# Fitting a nanobody to a Pontixanthobacter DNA repair protein

A phenylalanine sits near the N terminus of the target, a DNA repair protein from Pontixanthobacter, on a helix beside several strands. The binder is a nanobody that meets this surface with its three loops, CDR1, CDR2 and CDR3. Every structure and change in binding here is a computer prediction, not a measurement.

Target sequence, possibly a single domain: MTFLTYLRERLCRGAKEHLLVIFCDRQGRYLEDAEMGWGTSHSIHLNIAQLFRRALSIDAASMVLAHNHPSGSCHPSEDDIEATRKLVSAGSLLGFEIKDHIIVTQKMAYSMRAGGQL

Starting nanobody: QVQLVESGGGLVQAGDSLTLSCAASGRTSSIYFMGWFRQHPGKEREFVASIFVVYDFRYYADSVKGRFTISRDDVKNMVYLQMNSLKPEDTAVYYCAAEILTGASVDDEEVDYWGQGTQVTVSS

Computed backbone of the complex, before any changes:
């Protein structure tokens, strides 16, 4: 199973946006993942405090975020970019790395790191 | 463009161990997946093992669990397949595979780049 196939199986379900957060340790090893946010067809809402409470409780050092766009466009909205940058800023204060935020659709994918938003 | 070069194949006896290597070069910063597939004579390629590059998550086919271990060297852009307790059924051409993710991409296939393959032959 490839990475994008894995993300699509987890995220591309029905008409709603789903957010997956993958938490990793200091060596970059997988700790756990969780569905932690709910959005509309074009954007997600991040509860930053909830994300960091979870991260601290499991001694995570980094996270990867991924969500779907039911619309079929993998391009991040302005709200997606702003929410991600706020998360990065908060993580910086806590010594916590946001490795990437990936948007998937059935046929497309976008990496905010590769696209320059991180 | 990414290039993948496998090495380490050969002829071994049942019960032996062998380590395959895959060197990735070119625009490797976009690689999110590296893995190994194998092709038995007259059959389609089948998945063996993979590593998600971003967070070191490893996945194995049931037929190789407990015997094979995938690992990665980020500095060298190398992926390794340690194959222990080899069986004649493991005889195949082994292919290194990579999946990339860019700023925006159409992903019609699971694997974007393949190596040329390295032969592993396990005699009884």
């Amino acid at each position: 199973m490839t990475f994008l196939t894995y993300l699509r199986e987890r995220l591309c379900r029905g008409a709603k946006e789903h957010l997956l957060v993958i938490f990793c340790d200091r060596q970059g090893r997988y700790l756990e993942d969780a569905e932690m946010g709910w959005g509309t067809s074009h954007s997600i809402h991040l509860n930053i405090a909830q994300l960091f409470r979870r991260a601290l409780s499991i001694d995570a050092a980094s996270m990867v975020l991924a969500h779907n766009h039911p619309s079929g466009s993998c391009h991040p909205s302005e709200d997606d970019i702003e929410a991600t940058r706020k998360l990065v800023s908060a993580g910086s204060l806590l010594g916590f790395e946001i490795k990437d935020h990936i948007i998937v659709t059935q046929k497309m994918a976008y990496s905010m790191r590769a696209g320059g938003q991180l | 463009q990414v290039q993948l070069v496998e090495s380490g194949g050969g002829l071994v006896q049942a019960g032996d161990s062998l380590t395959l290597s895959c060197a990735a070069s070119g625009r490797t910063s976009s690689i999110y997946f590296m893995g190994w597939f194998r092709q038995h004579p007259g059959k389609e390629r089948e998945f063996v093992a993979s590593i998600f590059v971003v967070y070191d998550f490893r996945y194995y086919a049931d037929s190789v669990k407990g015997r094979f271990t995938i690992s990665r060297d980020d500095v060298k852009n190398m992926v390794y397949l340690q194959m222990n307790s080899l069986k004649p059924e493991d005889t195949a051409v082994y292919y290194c595979a990579a999946e990339i993710l860019t700023g925006a991409s159409v992903d019609d296939e699971e694997v974007d780049y393949w190596g040329q393959g390295t032969q592993v032959t396990v005699s009884s």

Numbering is sequential along each chain, without an antibody scheme. Each variant is compared with the working design, the best so far.

## CDR3 along the helix and strands

The binder's L101 lies against target L4, I102, A109 and S111. What does L101D do?

Result: A predicted loss, with no reliable placement for the nanobody. A charge is probably costly among these mostly nonpolar neighbours.

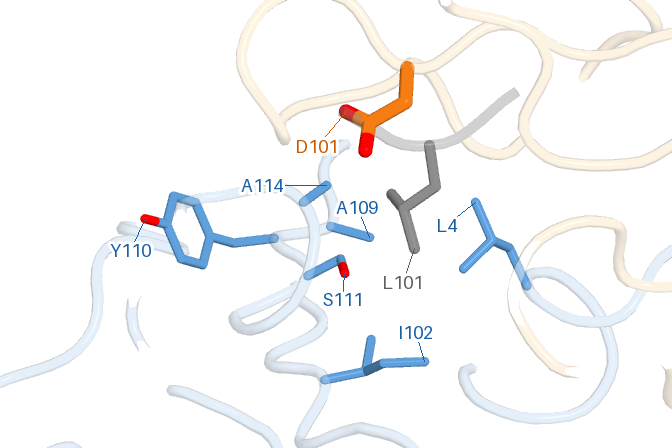
L101D near target L4, I102, A109 and S111, with the old side chain gray, the new one orange and the target's residues blue. Only one of the repeated predictions is pictured each time, with dashes for its possible hydrogen bonds; the discussion ignores those that don't recur across predictions.

The binder's E99 touches target L4 and hydrogen bonds to T2 and the backbone of F3. How does E99H fare?

Result: Predicted binding falls, and the complex becomes uncertain. A carboxylate suits the exposed amides and positive end of a helix's first turn, a role histidine likely fills poorly.

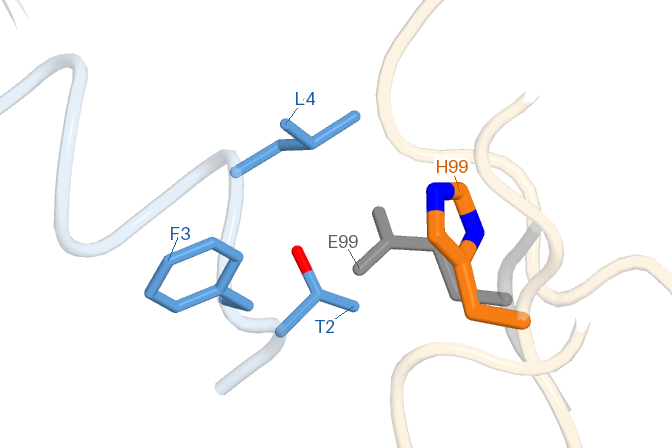
E99H beside target T2, F3 and L4.

The binder's D107 rests on target L4 and forms a backbone hydrogen bond with target K107. What follows from removing its charge with D107N?

Result: Essentially no predicted change, so the working design stands. N107 leaves L4 but keeps the backbone bond, suggesting that the charge matters little.

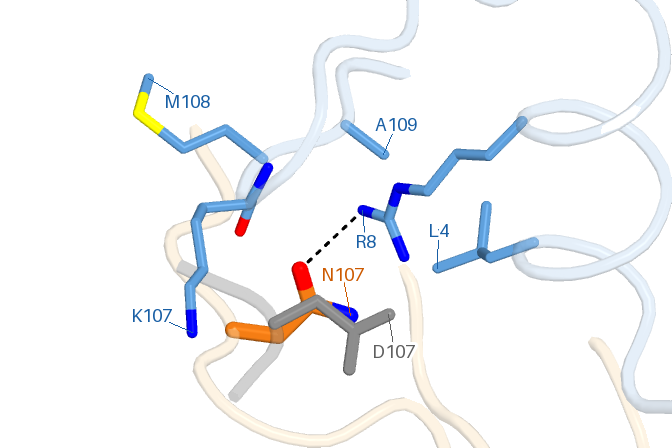
D107N with target L4, R8 and K107.

What if the binder's L101, against target L4, I102, A109 and S111, is shortened by L101V?

Result: A predicted gain, and the variant becomes the working design. Valine trades target I102 for Y110. Farther along the loop, binder S105 loses its backbone bond to target A109, and the bond to target K107 passes from binder D107 to D108. A smaller nonpolar residue may let CDR3 settle differently.

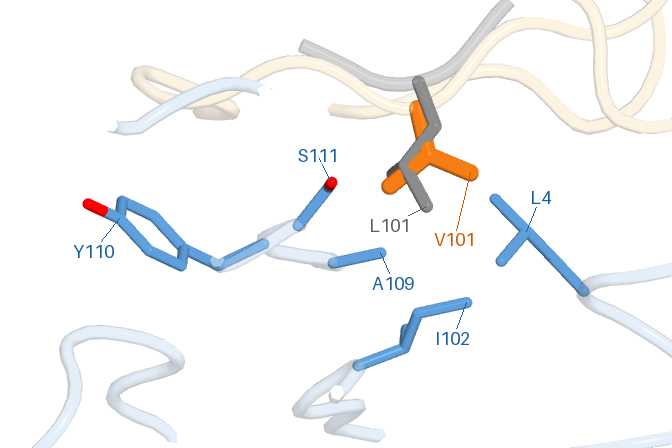
L101V among target L4, I102, A109, Y110 and S111.

The binder's A104 now only grazes target Y110. What happens with A104P?

Result: The model predicts a loss and cannot place the binder with confidence. Proline restricts the backbone, perhaps awkwardly for the loop as it stands.

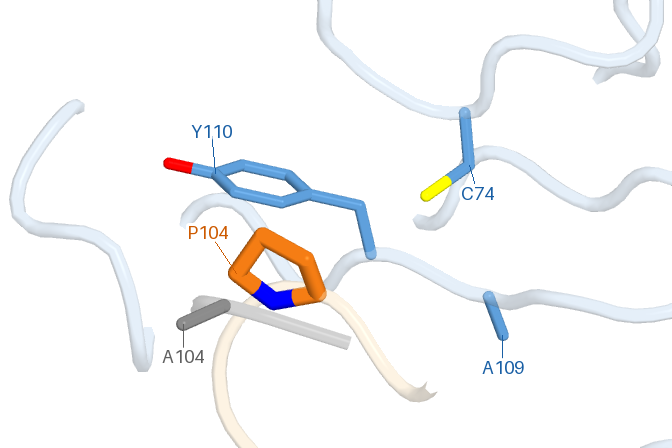
A104P near target C74, A109 and Y110.

Binder G103 skims target Y110, S111, A114 and G115, while A104 brushes Y110. Binder D108 touches target L4 and bonds to the K107 backbone. What does G103S/A104P/D108L bring?

Result: Predicted binding improves, and all three swaps enter the working design. L108 keeps the backbone bond and nestles among target L4, R8, K107 and M108, whose hydrocarbon portions should suit leucine. P104 meets target Y110, A114 and G115 and bonds to S111 through the backbone, while S103 only brushes A114. Binder V106 gains a backbone bond to target A109, and V101 loses much of its packing. Since proline alone brought a loss, the gain depends on one or both companions.

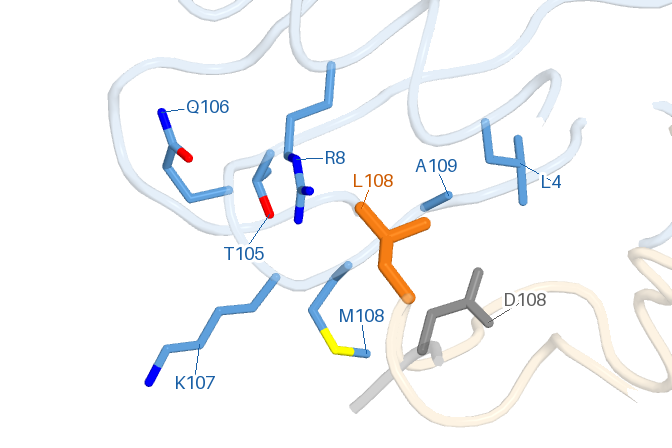
D108L with target L4, R8, K107 and M108.

## CDR1 and the target's N terminus

The binder's F33, in CDR1, leans on target T2. What comes of F33L?

Result: The predicted loss is large, and the binding arrangement is left in doubt. So modest a contact hardly explains this, though the ring may also support the binder's own loops.

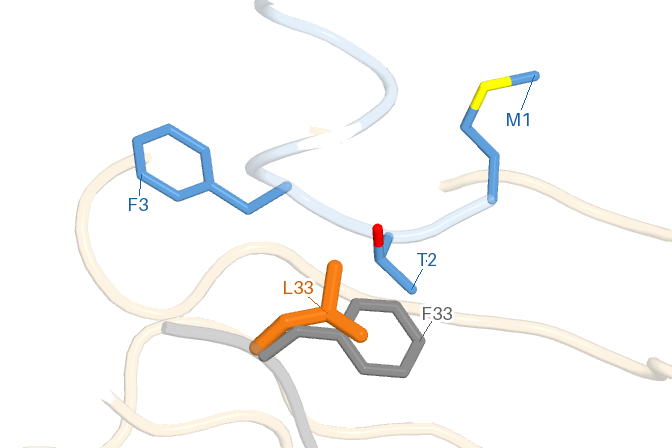
F33L beside target M1, T2 and F3.

## CDR3, CDR2 and their neighbours

Binder P104 sits against target Y110, A114 and G115, with a backbone bond to S111, and binder D107 touches target M108. How does P104L/D107E turn out?

Result: A large predicted loss. The nanobody moves, leaving L104 in faint contact with target A109 and E107 with target K107. Binder Y55 also loses a backbone bond to target Y30. Proline may have been shaping this version of the loop, but neither swap is tested alone.

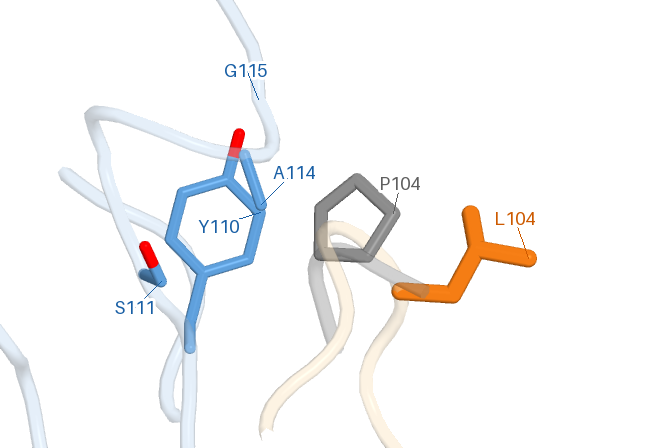
P104L near target Y110, S111, A114 and G115.

In CDR2, V54 contacts target F3 and V64, and its backbone hydrogen bonds to target K99. Binder P104 still rests by target Y110, A114 and G115. What about V54M/P104Q?

Result: Predicted binding drops sharply, and no dependable complex emerges. Methionine may crowd the space valine fills, glutamine may loosen CDR3, or both.

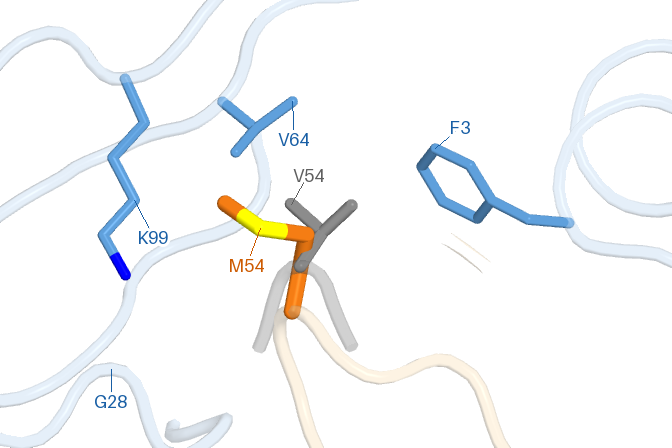
V54M with target F3, G28, V64 and K99.

The binder's R58, in CDR2, makes no lasting contact with the target, while its S105 lightly touches target C74, H75, M108, A109 and Y110. What does R58T/S105Q do?

Result: This pair yields a predicted gain and joins the working design. Q105 lies against target C74 and M108, while T58 remains out of steady contact. Glutamine's longer reach is a plausible cause, although an indirect effect of R58T cannot be excluded.

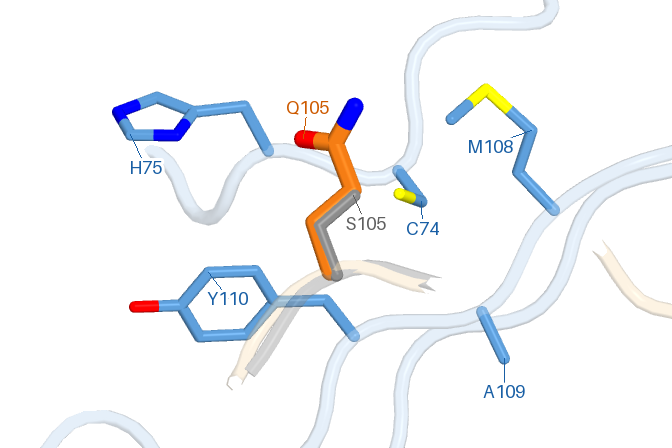
S105Q near target C74, H75 and M108.

Binder V54 still touches target F3 and V64 and bonds to K99. How does trimming it with V54A play out?

Result: A large loss is predicted. Alanine gives up those contacts and merely brushes target G28. Binder Y32 also parts from target L4 and I102, and a new salt bridge from binder E109 to target R8 does not compensate. Valine's size and branched shape seem to help seat the neighbouring loops.

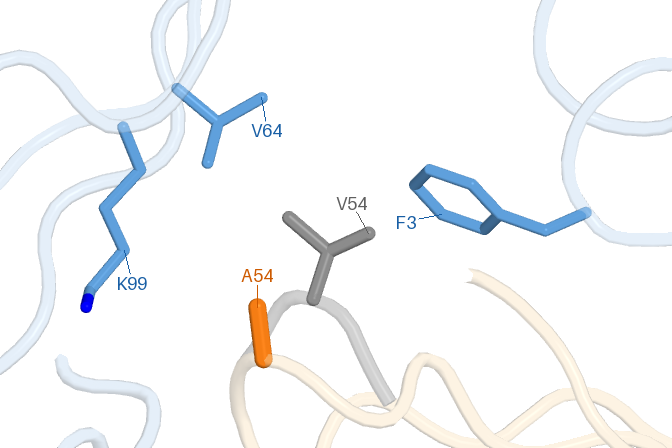
V54A beside target F3, V64 and K99.

## The loops around the target's first helix

In CDR1, S30 grazes target S111, while Y32 contacts target F3, L4 and I102 and hydrogen bonds to D100 and S111. Binder E99 caps the helix at target T2, F3 and L4. What is the effect of S30V/Y32H/E99S?

Result: The variant suffers a large predicted loss, with no trustworthy docking. Histidine lacks tyrosine's reach and hydroxyl, and serine lacks glutamate's length and charge. Either could matter, but the swaps cannot be separated.

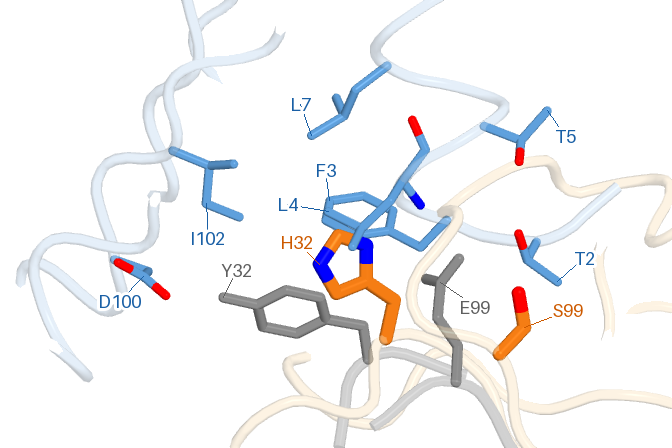
Y32H and E99S near target T2, F3, L4, D100 and I102, with the variant overlaid on the earlier design's pose.

The binder's I100, in CDR3, has no persistent contact with the target. What does I100Y change?

Result: Binding shows a large predicted loss. Tyrosine finds no steady partner either, while binder F52 loses target Y6 and binder D56 loses target R29. Direct contacts offer no explanation, though the bulkier ring may disturb the loops from within.

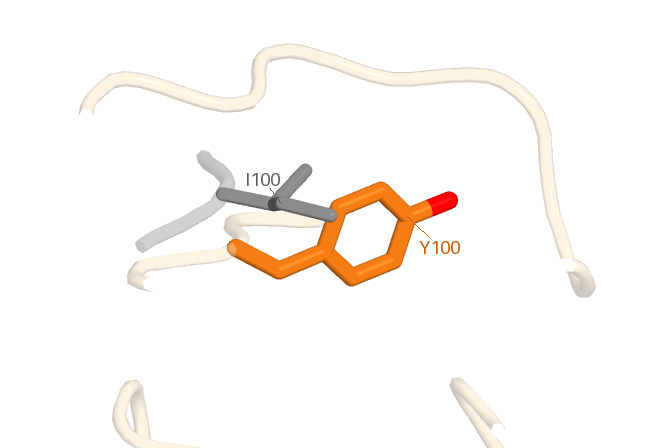
I100Y, with no target residue close enough to be drawn.

Binder S103 brushes target A114, P104 meets target Y110, A114 and G115, and L108 lies among target L4, R8, K107 and M108. How do the larger side chains of S103R/P104W/L108Y fare?

Result: They bring a large predicted loss, and the nanobody is repositioned. R103 reaches target Y110 and G115, W104 meets C74, H75 and Y110, and Y108 adds A109 and a hydrogen bond to the target's T105 backbone. However, the backbone bonds from binder positions 104 and 108 vanish, as do those hydrogen bonds linking binder Y32 to target S111 and binder V54 to target K99. The added bulk probably wins local contacts at the expense of overall fit.

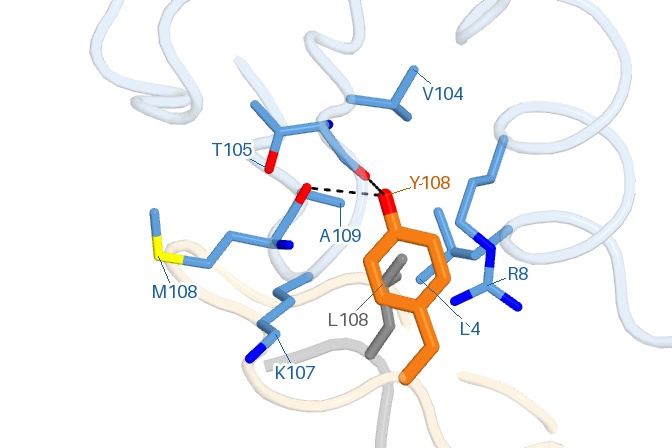
L108Y with target L4, R8, T105, K107 and M108.

Binder F33 leans on target T2, and V54 touches target F3 and V64. Its CDR2 neighbour Y55 contacts target F3, I22 and Y30, with a backbone bond to Y30. What happens with F33L/V54P/Y55H?

Result: Predicted binding falls steeply as the nanobody sits differently. L33 touches target T2 and F3, but neither P54 nor H55 keeps a steady hold. F33L was already costly alone, and the loss of nonpolar packing at the CDR2 tip may contribute too.

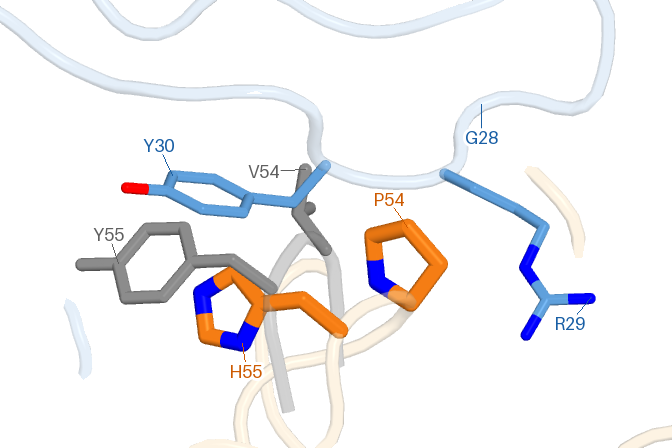
Y55H and V54P near target G28, R29 and Y30, with the old binder overlaid on the new pose.

## The whole interface

The best design carries R58T/L101V/G103S/A104P/S105Q/D108L. It shows a large predicted gain over the start, with a confidently modelled interface.

Final nanobody: QVQLVESGGGLVQAGDSLTLSCAASGRTSSIYFMGWFRQHPGKEREFVASIFVVYDFTYYADSVKGRFTISRDDVKNMVYLQMNSLKPEDTAVYYCAAEIVTSPQVDLEEVDYWGQGTQVTVSS

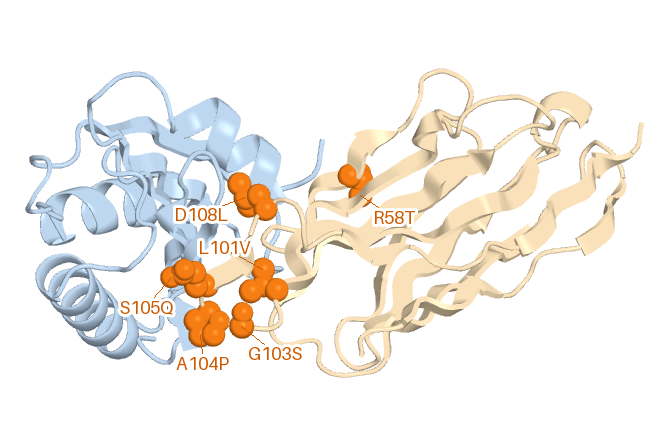
The final complex, with the target pale blue, the binder pale orange and the side chains that differ from the start as orange spheres.

Around target F3, the predictions favor aromatic side chains at binder positions 32, 33, 52 and 55, with a compact, branched valine at 54. Y32 also supplies hydrogen bonds to target D100 and S111, and glutamate at binder position 99 caps the helix. Position 52 is never varied, and 32 and 55 change only alongside other swaps, so their case rests mainly on contacts.

Along the target strand that includes A109 and S111, the predictions favor a CDR3 that bonds backbone to backbone from positions 104, 106 and 108. The preferred loop has valine at 101, proline at 104 together with S103 and L108, and glutamine at 105, introduced with T58, reaching toward target C74 and M108.

They disfavor aspartate at binder position 101, histidine at 99, leucine at 33, alanine at 54 and tyrosine at 100, as well as enlarging 103, 104 and 108 together. Once the loop carries S103, P104 and L108, every variant that replaces the proline shows a large predicted loss, though each includes other swaps.